Designing an antibody Fv against a Rhodobacterales acyl carrier protein

The target acyl carrier protein: MQTREDIKAFIVQEFVPGGSTGEIGDDLDLLNTGVIDSLGVLNLISALENDFGLVIEPEDMDTANFATVEKIHAFIHAKRAA

The starting Fv: VH: QVQLQESGAEVMKPGASVKISCKATGYTFDDDQMEWMKQRPGGGLEYIGEILTETGATYYNEKFKGKATFTADTSSNTAYMQLSSLTSEDSAVYYCARYYGQNYYWGQGTTLTVSS VL: DIELTQSPATLSVTPGDSVSLSCRASQSVMFFLHWYQQKSHEPPRLLIKYANQLVSGIPSRFSGSGSGTDFTLSINSVETEDFGMYFCGQAFGSHVTFGGGTKLEIK

Folding the sequences together gives this model.
């Protein structure tokens, strides 16, 4: 789950039944538009830790890190480089 | 239309270094991944790693740390992979690849032959 | 690393036959499994993305199914242009990995 398209595919599969990745812009605010709720953010974090192998620290839990596809992508790659 | 054009085939001696280029046309480098793959005779594909082509952030498969080094030049829309301390085990076809616009584009491949 | 095991290694068929190729992952990759075709002296070509999504320009005789650890590529009524190598690849884990391939050859 490394590219912007991979992140969009995850969001559509988990939260947008019948949707497409083309409906999700990189800058779309996922929380304010209701595409993802707070439980959905926890599910995404769980996938990043348990399945993708990222180490997510308490200071990383700022919702700003997960507000858009662009921010999620930047977060993933910052953690992979560390 | 998106196209990745790699540099031509290389014949190198053991111990040398080589730099393979991958020029993108049909889109401008952004901050998403350009991936690099190795394919040895017999067909097996290996992921070498990736570079975010705008910021230059890299990620390497542990097997290739110290062997491969990625760079990117946004002004020429070209990514590069350098392979160092070549051995016969580095003889393979090398691909750059990019997911863009609902498809996965691959370069044509660069054949590297390392022989004494 | 997530290991992908493809079977069979070789599949010999006559044009017009329908076939299924298997890819099994050592741990769940959810739906982040892609199928590629590679002909001699060519780069891989993406056929199916995210387990079951047909890529634009790929003939509809190709389809994909499965999730988690068990995935299938199906070719309904094989055509002569379909002979070649088929790889699965996963993009869920920290490293991309590929299966060893299935060779589809003329009987």
């Amino acid at each position: 789950m490394q590219t912007r398209e991979d992140i969009k595919a995850f969001i559509v599969q988990e939260f947008v039944p019948g949707g497409s990745t083309g409906e999700i812009g990189d800058d779309l605010d996922l929380l304010n538009t209701g595409v993802i709720d707070s439980l959905g953010v926890l599910n995404l974090i769980s996938a990043l830790e348990n399945d993708f192998g990222l180490v997510i620290e308490p200071e990383d839990m700022d919702t700003a890190n997960f507000a858009t596809v662009e921010k999620i992508h930047a977060f993933i790659h910052a953690k992979r480089a560390a | 239309q998106v196209q990745l054009q790699e540099s031509g085939a290389e014949v190198m001696k053991p111990g040398a270094s080589v730099k393979i280029s991958c020029k993108a046309t049909g889109y401008t480098f952004d901050d998403d991944q350009m991936e690099w793959m190795k394919q040895r005779p017999g067909g097996g594909l290996e992921y070498i790693g990736e570079i975010l082509t705008e910021t230059g952030a890299t990620y390497y498969n542990e097997k290739f740390k110290g062997k491969a080094t990625f760079t990117a030049d946004t002004s020429s829309n070209t990514a590069y992979m350098q392979l160092s301390s070549l051995t016969s085990e580095d003889s393979a076809v090398y691909y750059c690849a990019r997911y863009y616009g609902q498809n996965y584009y691959w370069g044509q491949g660069t054949t590297l032959t390392v022989s004494s | 690393d997530i290991e992908l095991t493809q079977s069979p290694a070789t599949l010999s068929v006559t044009p017009g036959d329908s076939v299924s190729l298997s890819c099994r992952a050592s741990q769940s990759v959810m739906f982040f499994l892609h199928w590629y075709q590679q002909k001699s002296h060519e780069p891989p070509r993406l056929l199916i993305k995210y387990a079951n999504q047909l890529v634009s320009g790929i003939p509809s005789r190709f389809s994909g199914s499965g999730s988690g650890t068990d995935f299938t590529l199906s070719i309904n009524s094989v055509e002569t242009e379909d002979f070649g190598m088929y790889f699965c690849g996963q993009a869920f884990g920290s490293h991309v990995t590929f299966g060893g391939g299935t060779k589809l050859e003329i009987k």

The site spans the target's N-terminal Met1 to Thr3, the following helix from Arg4 to Gln13, and other helical residues, including Thr21, Asp51, Phe52, His73, His77 and Arg80. Binder residues are marked HC (heavy chain) or LC (light chain), and unmarked residues are the target's. Numbering is sequential along each chain. All structures are modelled, and all outcomes are computed from them rather than measured.

Problem 1. In CDR-H2, HC Glu50 forms a salt bridge with Arg80, and HC Tyr59 lies against that arginine. What do HC Glu50→Asp and HC Tyr59→Gln do?

Solution. Computed binding goes up, making this the current lead. The aspartate keeps the salt bridge, and the glutamine adds a hydrogen bond to Arg80. Polar partners may suit the arginine, though neither mutation is tested alone.

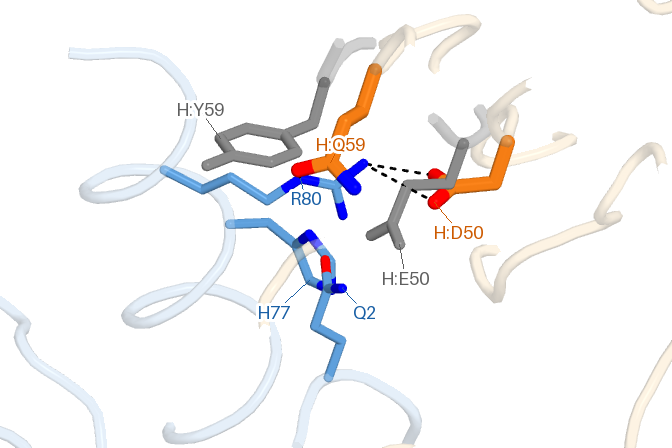
HC Glu50→Asp and HC Tyr59→Gln near Gln2, His77 and Arg80, with old side chains gray, new ones orange and target residues blue. The close-ups each come from a single predicted structure, whose polar contacts are dashed; only those that persist from model to model count as bonds in the text.

Problem 2. LC Phe32 (CDR-L1) touches Met1, Asp6, Phe10 and Phe52. LC Tyr50 (CDR-L2) covers Glu5, Asp6 and Ala9 and hydrogen-bonds to Asp6. How do LC Phe32→Ile and LC Tyr50→Arg fare, together with HC Gln59→Glu beside Arg80?

Solution. The predicted loss is large. The arginine pairs with Asp6, but the isoleucine reaches only Asp6, and the glutamate leaves Arg80. Lost aromatic packing may outweigh the new salt bridge.

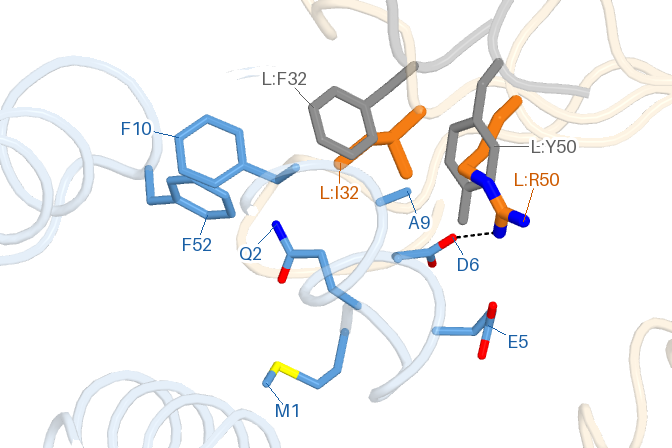
LC Tyr50→Arg and LC Phe32→Ile near Met1, Asp6, Ala9, Phe10 and Phe52.

Problem 3. HC Asp30 (CDR-H1) grazes Arg4, and HC Tyr99 (CDR-H3) rests against Glu5. What follows from HC Asp30→Tyr with HC Tyr99→His?

Solution. The design ranks lower. The new tyrosine finds no lasting partner, the histidine shifts to Thr3, and HC Gln102 loses its hydrogen bond to Glu5.

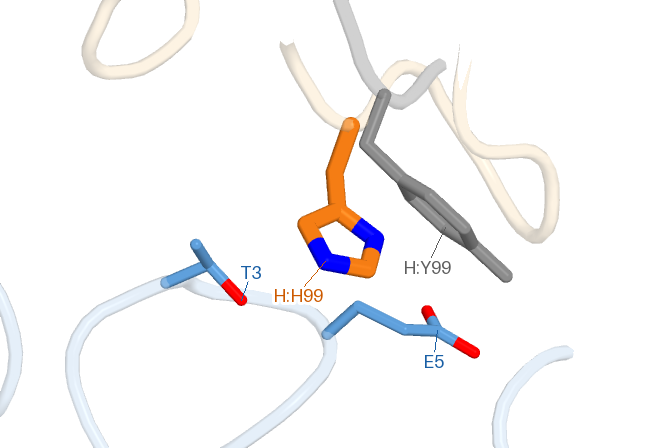
HC Tyr99→His near Thr3 and Glu5.

Problem 4. LC Met30 (CDR-L1) touches Phe10 and Phe52, and the backbone of LC Ser94 (CDR-L3) bonds to Gln2. What about LC Met30→Phe and LC Ser94→Glu, plus LC Tyr50→His at Asp6?

Solution. This round is computed to be strongly unfavorable. The modelled placement is too uncertain for contacts to explain why.

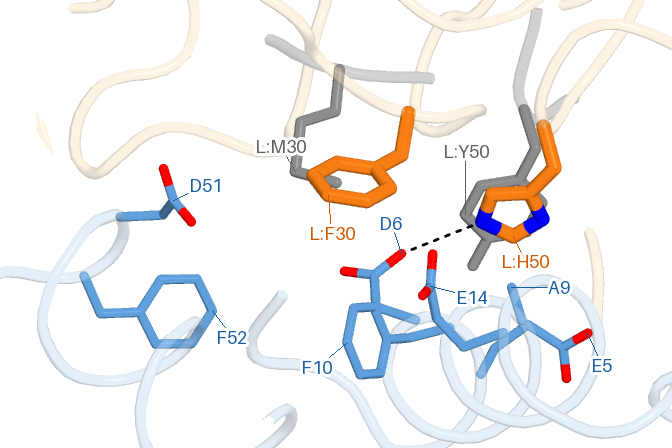
LC Tyr50→His and LC Met30→Phe with Asp6, Ala9, Phe10 and Phe52.

Problem 5. HC Gln102 (CDR-H3) hydrogen-bonds to Glu5 and Thr21. What does HC Gln102→Gly do?

Solution. Computed binding goes down sharply. Both bonds vanish, as does the backbone bond from HC Asp31 to Arg4. The missing amide probably matters, and glycine may also loosen the loop.

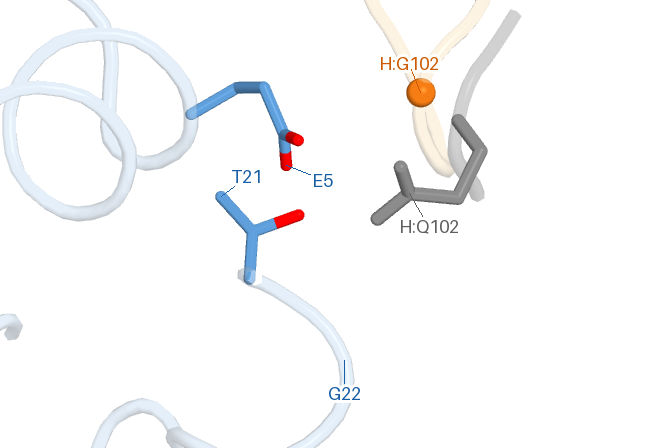
HC Gln102→Gly near Glu5, Thr21 and Gly22.

Problem 6. HC Gln59 bonds to Arg80, while LC Phe32 sits among Met1, Asp6, Phe10 and Phe52. How do HC Gln59→Glu and LC Phe32→Tyr rank?

Solution. They rank lower. The tyrosine bonds to the Asp6 backbone but gives up Met1 and Phe10, so a hydroxyl may fit this nonpolar patch poorly. The glutamate hardly reaches Arg80, despite their opposite charges.

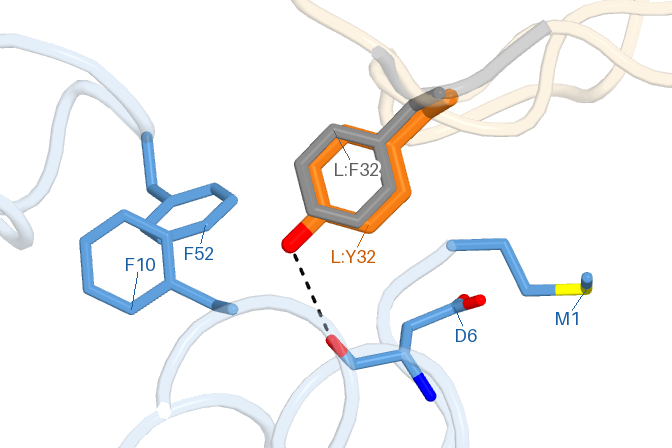
LC Phe32→Tyr near Met1, Asp6, Phe10 and Phe52.

Problem 7. LC Ala91 (CDR-L3) shares a backbone hydrogen bond with Met1. What is the effect of LC Ala91→Val?

Solution. Computed binding is essentially unchanged, and the current lead keeps alanine. Valine makes the same bond, which needs no particular side chain.

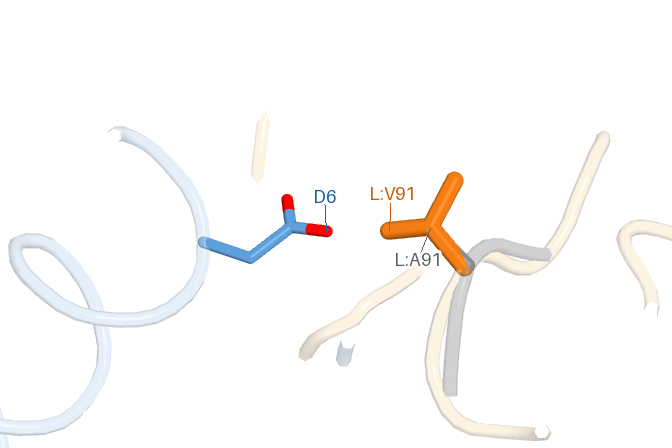
LC Ala91→Val near Asp6.

Problem 8. HC Gln33 (CDR-H1) touches Thr3 and bonds to His77 and the Gln2 backbone. How does HC Gln33→His fare with LC Tyr50→Phe at Asp6 and LC Ala91→Gln at Met1?

Solution. The variant is predicted to bind more weakly. The histidine adds a bond to His73, and the Met1 bond survives. The phenylalanine keeps its packing but cannot hydrogen-bond to Asp6, which may contribute to the loss.

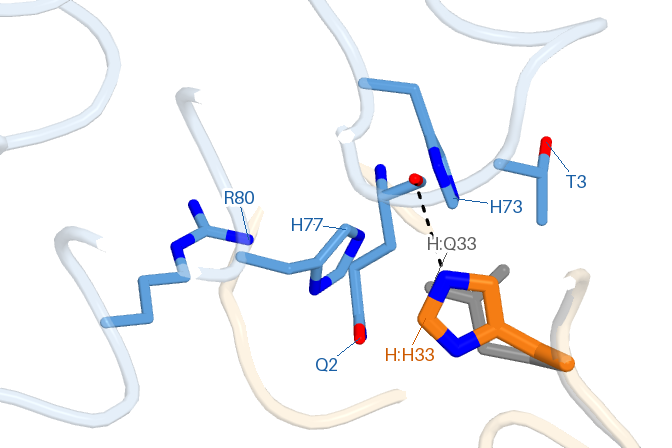
HC Gln33→His near Gln2, Thr3, His73 and His77.

Problem 9. HC Asp32 (CDR-H1) touches Thr3, forms a salt bridge with Arg4, and bonds to His73 and the Arg4 backbone. What happens with HC Asp32→Ser?

Solution. It brings a predicted loss. Serine only brushes Arg4 and is probably too short to sustain this polar network.

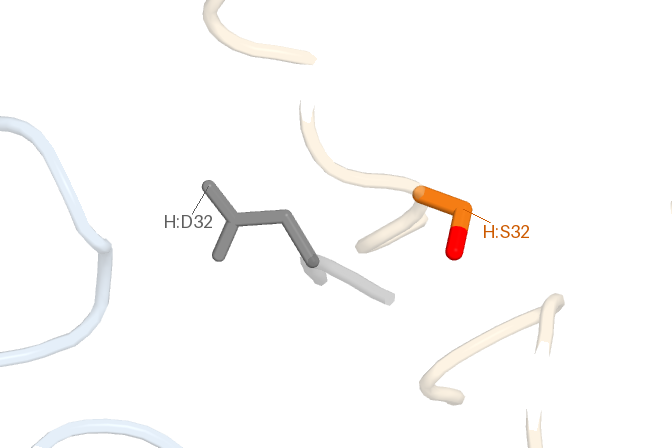
HC Asp32→Ser, with the old binder overlaid on the new pose.

Problem 10. HC Gln33 contacts Gln2, Thr3 and His77. What does HC Gln33→His do alone?

Solution. It is computed to be unfavorable. Histidine keeps Thr3 and His77 but releases Gln2, while LC Phe32 and LC Ala91 lose Met1. The rigid ring may disturb the fit of the target's N-terminus.

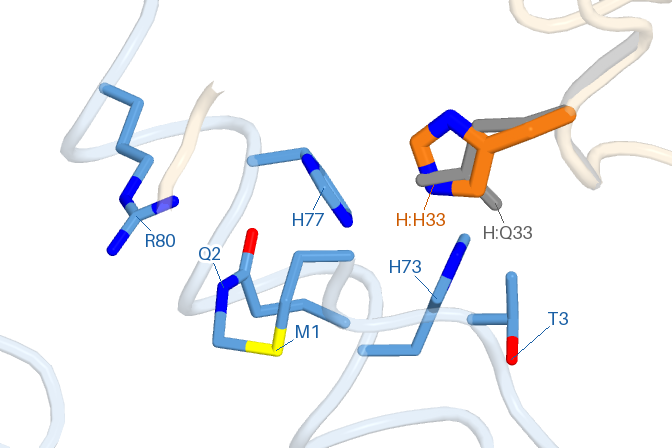
HC Gln33→His near Met1, Gln2, Thr3 and His77.

Problem 11. LC Tyr50 lies across Glu5, Asp6 and Ala9, bonding to the side chain and backbone of Asp6. What does LC Tyr50→Arg do alone?

Solution. The design ranks far lower. Arginine forms a salt bridge with Asp6 and still touches Ala9, but the other packing and the backbone bond disappear. HC Gln102 also loses Glu5 and Thr21. Opposite charge seems a poor substitute for a ring bearing a hydroxyl.

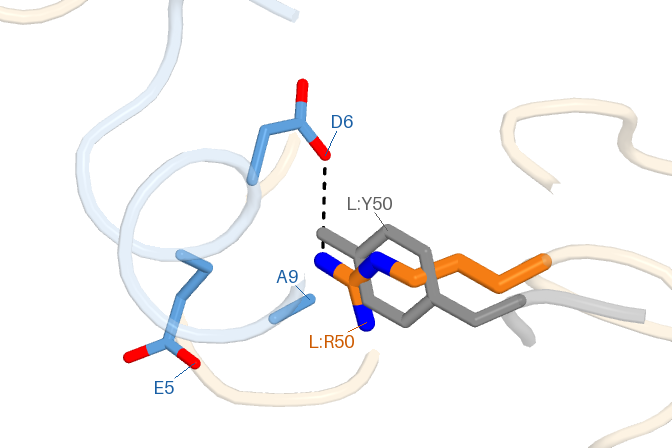
LC Tyr50→Arg near Glu5, Asp6 and Ala9.

Problem 12. HC Tyr99 leans on Glu5. How does HC Tyr99→Asp fare?

Solution. It gives a predicted gain and joins the current lead. Aspartate touches and hydrogen-bonds to Thr3, which apparently outweighs its closeness to the negative Asp6. LC Tyr50 also gains a bond to the Glu5 backbone.

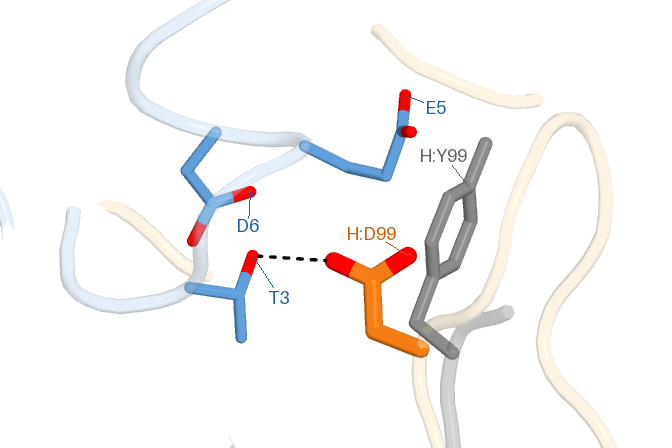
HC Tyr99→Asp near Thr3, Glu5 and Asp6.

Problem 13. HC Gln59 now bonds to Gln2, HC Asp99 to Thr3, and LC Tyr50 to Glu5 and Asp6. What comes of HC Gln59→Ile, HC Asp99→Asn and LC Tyr50→Trp?

Solution. Computed binding falls steeply. The isoleucine touches Arg80, and the asparagine and tryptophan both bond to Asp6. These positions give up their bonds to Gln2, Thr3 and the helix backbone, while LC Met30 and LC Phe32 lose Phe52. Any of these losses could contribute.

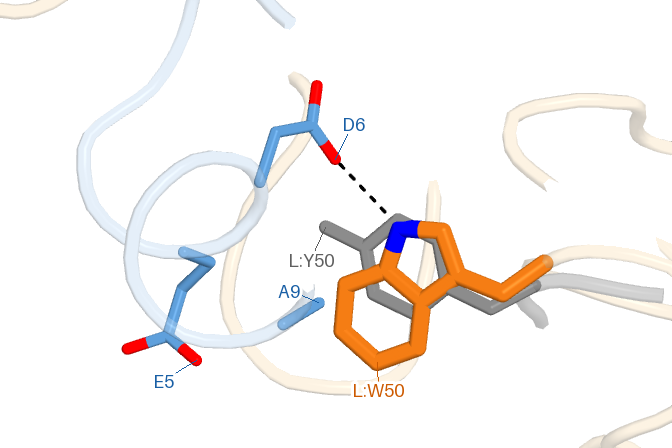
LC Tyr50→Trp near Glu5, Asp6 and Ala9.

Problem 14. HC Gln59 holds Gln2, HC Asp99 holds Thr3, and LC Phe32 covers the nonpolar patch. How do HC Gln59→Asn, HC Asp99→Glu and LC Phe32→Thr fare?

Solution. The variant is predicted to bind much more weakly. The asparagine loses contact, and the glutamate keeps Thr3 but approaches both Glu5 and Asp6. The threonine merely skims Asp6, and LC Met30 leaves Phe10 and Phe52. Repulsion and lost packing are both plausible causes.

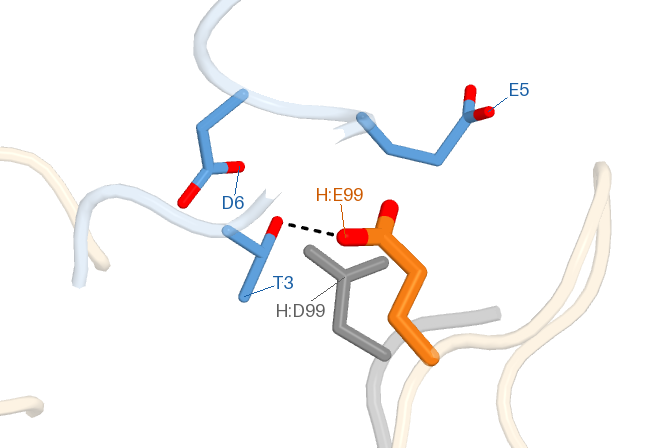
HC Asp99→Glu near Thr3, Glu5 and Asp6.

Problem 15. HC Gln33 now touches only His77, and HC Asn103 (CDR-H3) has no stable target partner. LC Phe92 (CDR-L3) touches Phe52 and shares a backbone bond with Met1. What do HC Gln33→Asn, HC Asn103→Asp and LC Phe92→Lys do?

Solution. The design ranks higher and becomes the current lead. HC Asn33 touches Thr3 and bonds to His73, while HC Asp103 stays unengaged. The lysine keeps the old contacts and adds a bond to the Asp51 backbone. These bonds may offset the lost salt bridge between HC Asp32 and Arg4, but no single mutation can be credited.

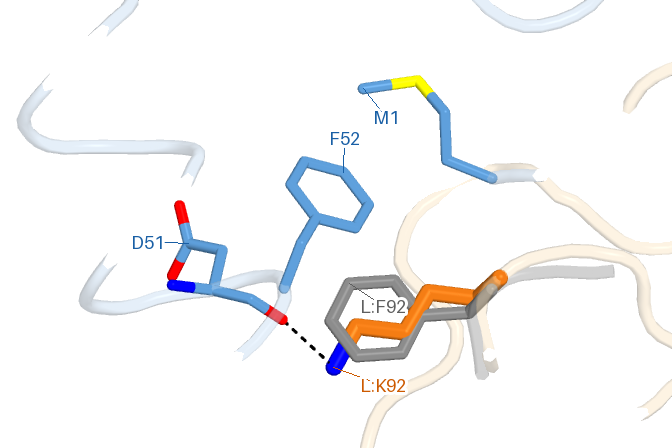
LC Phe92→Lys near Met1, Asp51 and Phe52.

Problem 16. HC Asp30 sits near the like-charged Asp26, HC Leu52 (CDR-H2) lies against His73 and His77, and LC Ser94 contacts Gln2 and Arg80. What about HC Asp30→Lys, HC Leu52→Tyr and LC Ser94→Lys?

Solution. A large predicted loss results. HC Lys30 finds no stable partner, and LC Lys94 only repeats serine's contacts. The tyrosine bonds to Glu70 but leaves His77, and its bulk may unsettle the interface.

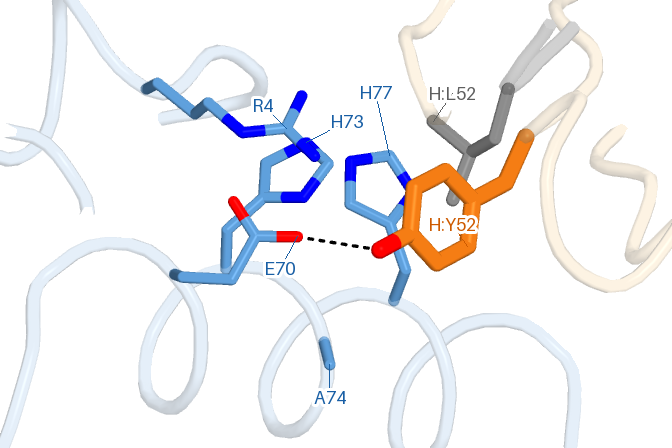
HC Leu52→Tyr near Glu70, His73 and His77.

The best design overall comes from round 15 and ranks far higher than the start. It carries HC Gln33→Asn, HC Glu50→Asp, HC Tyr59→Gln, HC Tyr99→Asp, HC Asn103→Asp and LC Phe92→Lys.

Its sequence: VH: QVQLQESGAEVMKPGASVKISCKATGYTFDDDNMEWMKQRPGGGLEYIGDILTETGATQYNEKFKGKATFTADTSSNTAYMQLSSLTSEDSAVYYCARDYGQDYYWGQGTTLTVSS VL: DIELTQSPATLSVTPGDSVSLSCRASQSVMFFLHWYQQKSHEPPRLLIKYANQLVSGIPSRFSGSGSGTDFTLSINSVETEDFGMYFCGQAKGSHVTFGGGTKLEIK

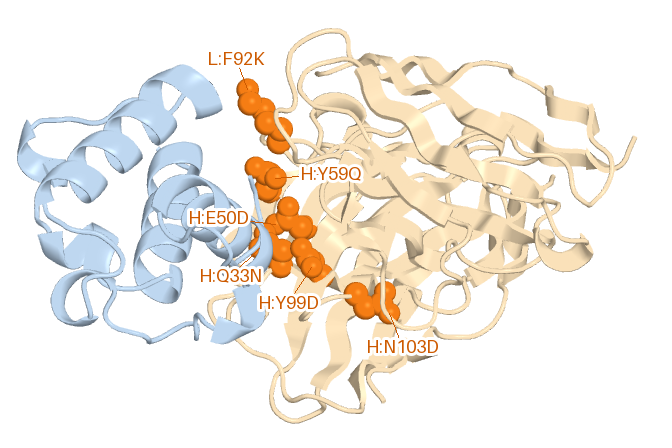
The final complex, with the target pale blue, the binder pale orange and mutated side chains as orange spheres.

On the light chain, the predictions favor LC Tyr50 for both packing and hydrogen bonding around Asp6, with nonpolar LC Met30, LC Phe31 and LC Phe32 over the patch around Phe10 and Phe52. CDR-L3 holds Met1 and Gln2 through its backbone and tolerates some side-chain change.

On the heavy chain, they favor compact polar residues around Thr3, Arg4 and His73: HC Asp32, HC Asp99 and, less certainly, HC Asn33. They also favor keeping the amide of HC Gln102 by Thr21 and, tentatively, HC Leu52 against the histidines.

Single mutations argue against arginine at LC 50, serine at HC 32, histidine at HC 33 and glycine at HC 102. Every replacement of LC Phe32 also ranks lower, though always alongside other mutations. On this target, shape and hydrogen bonding appear to guide predicted binding better than charge matching alone.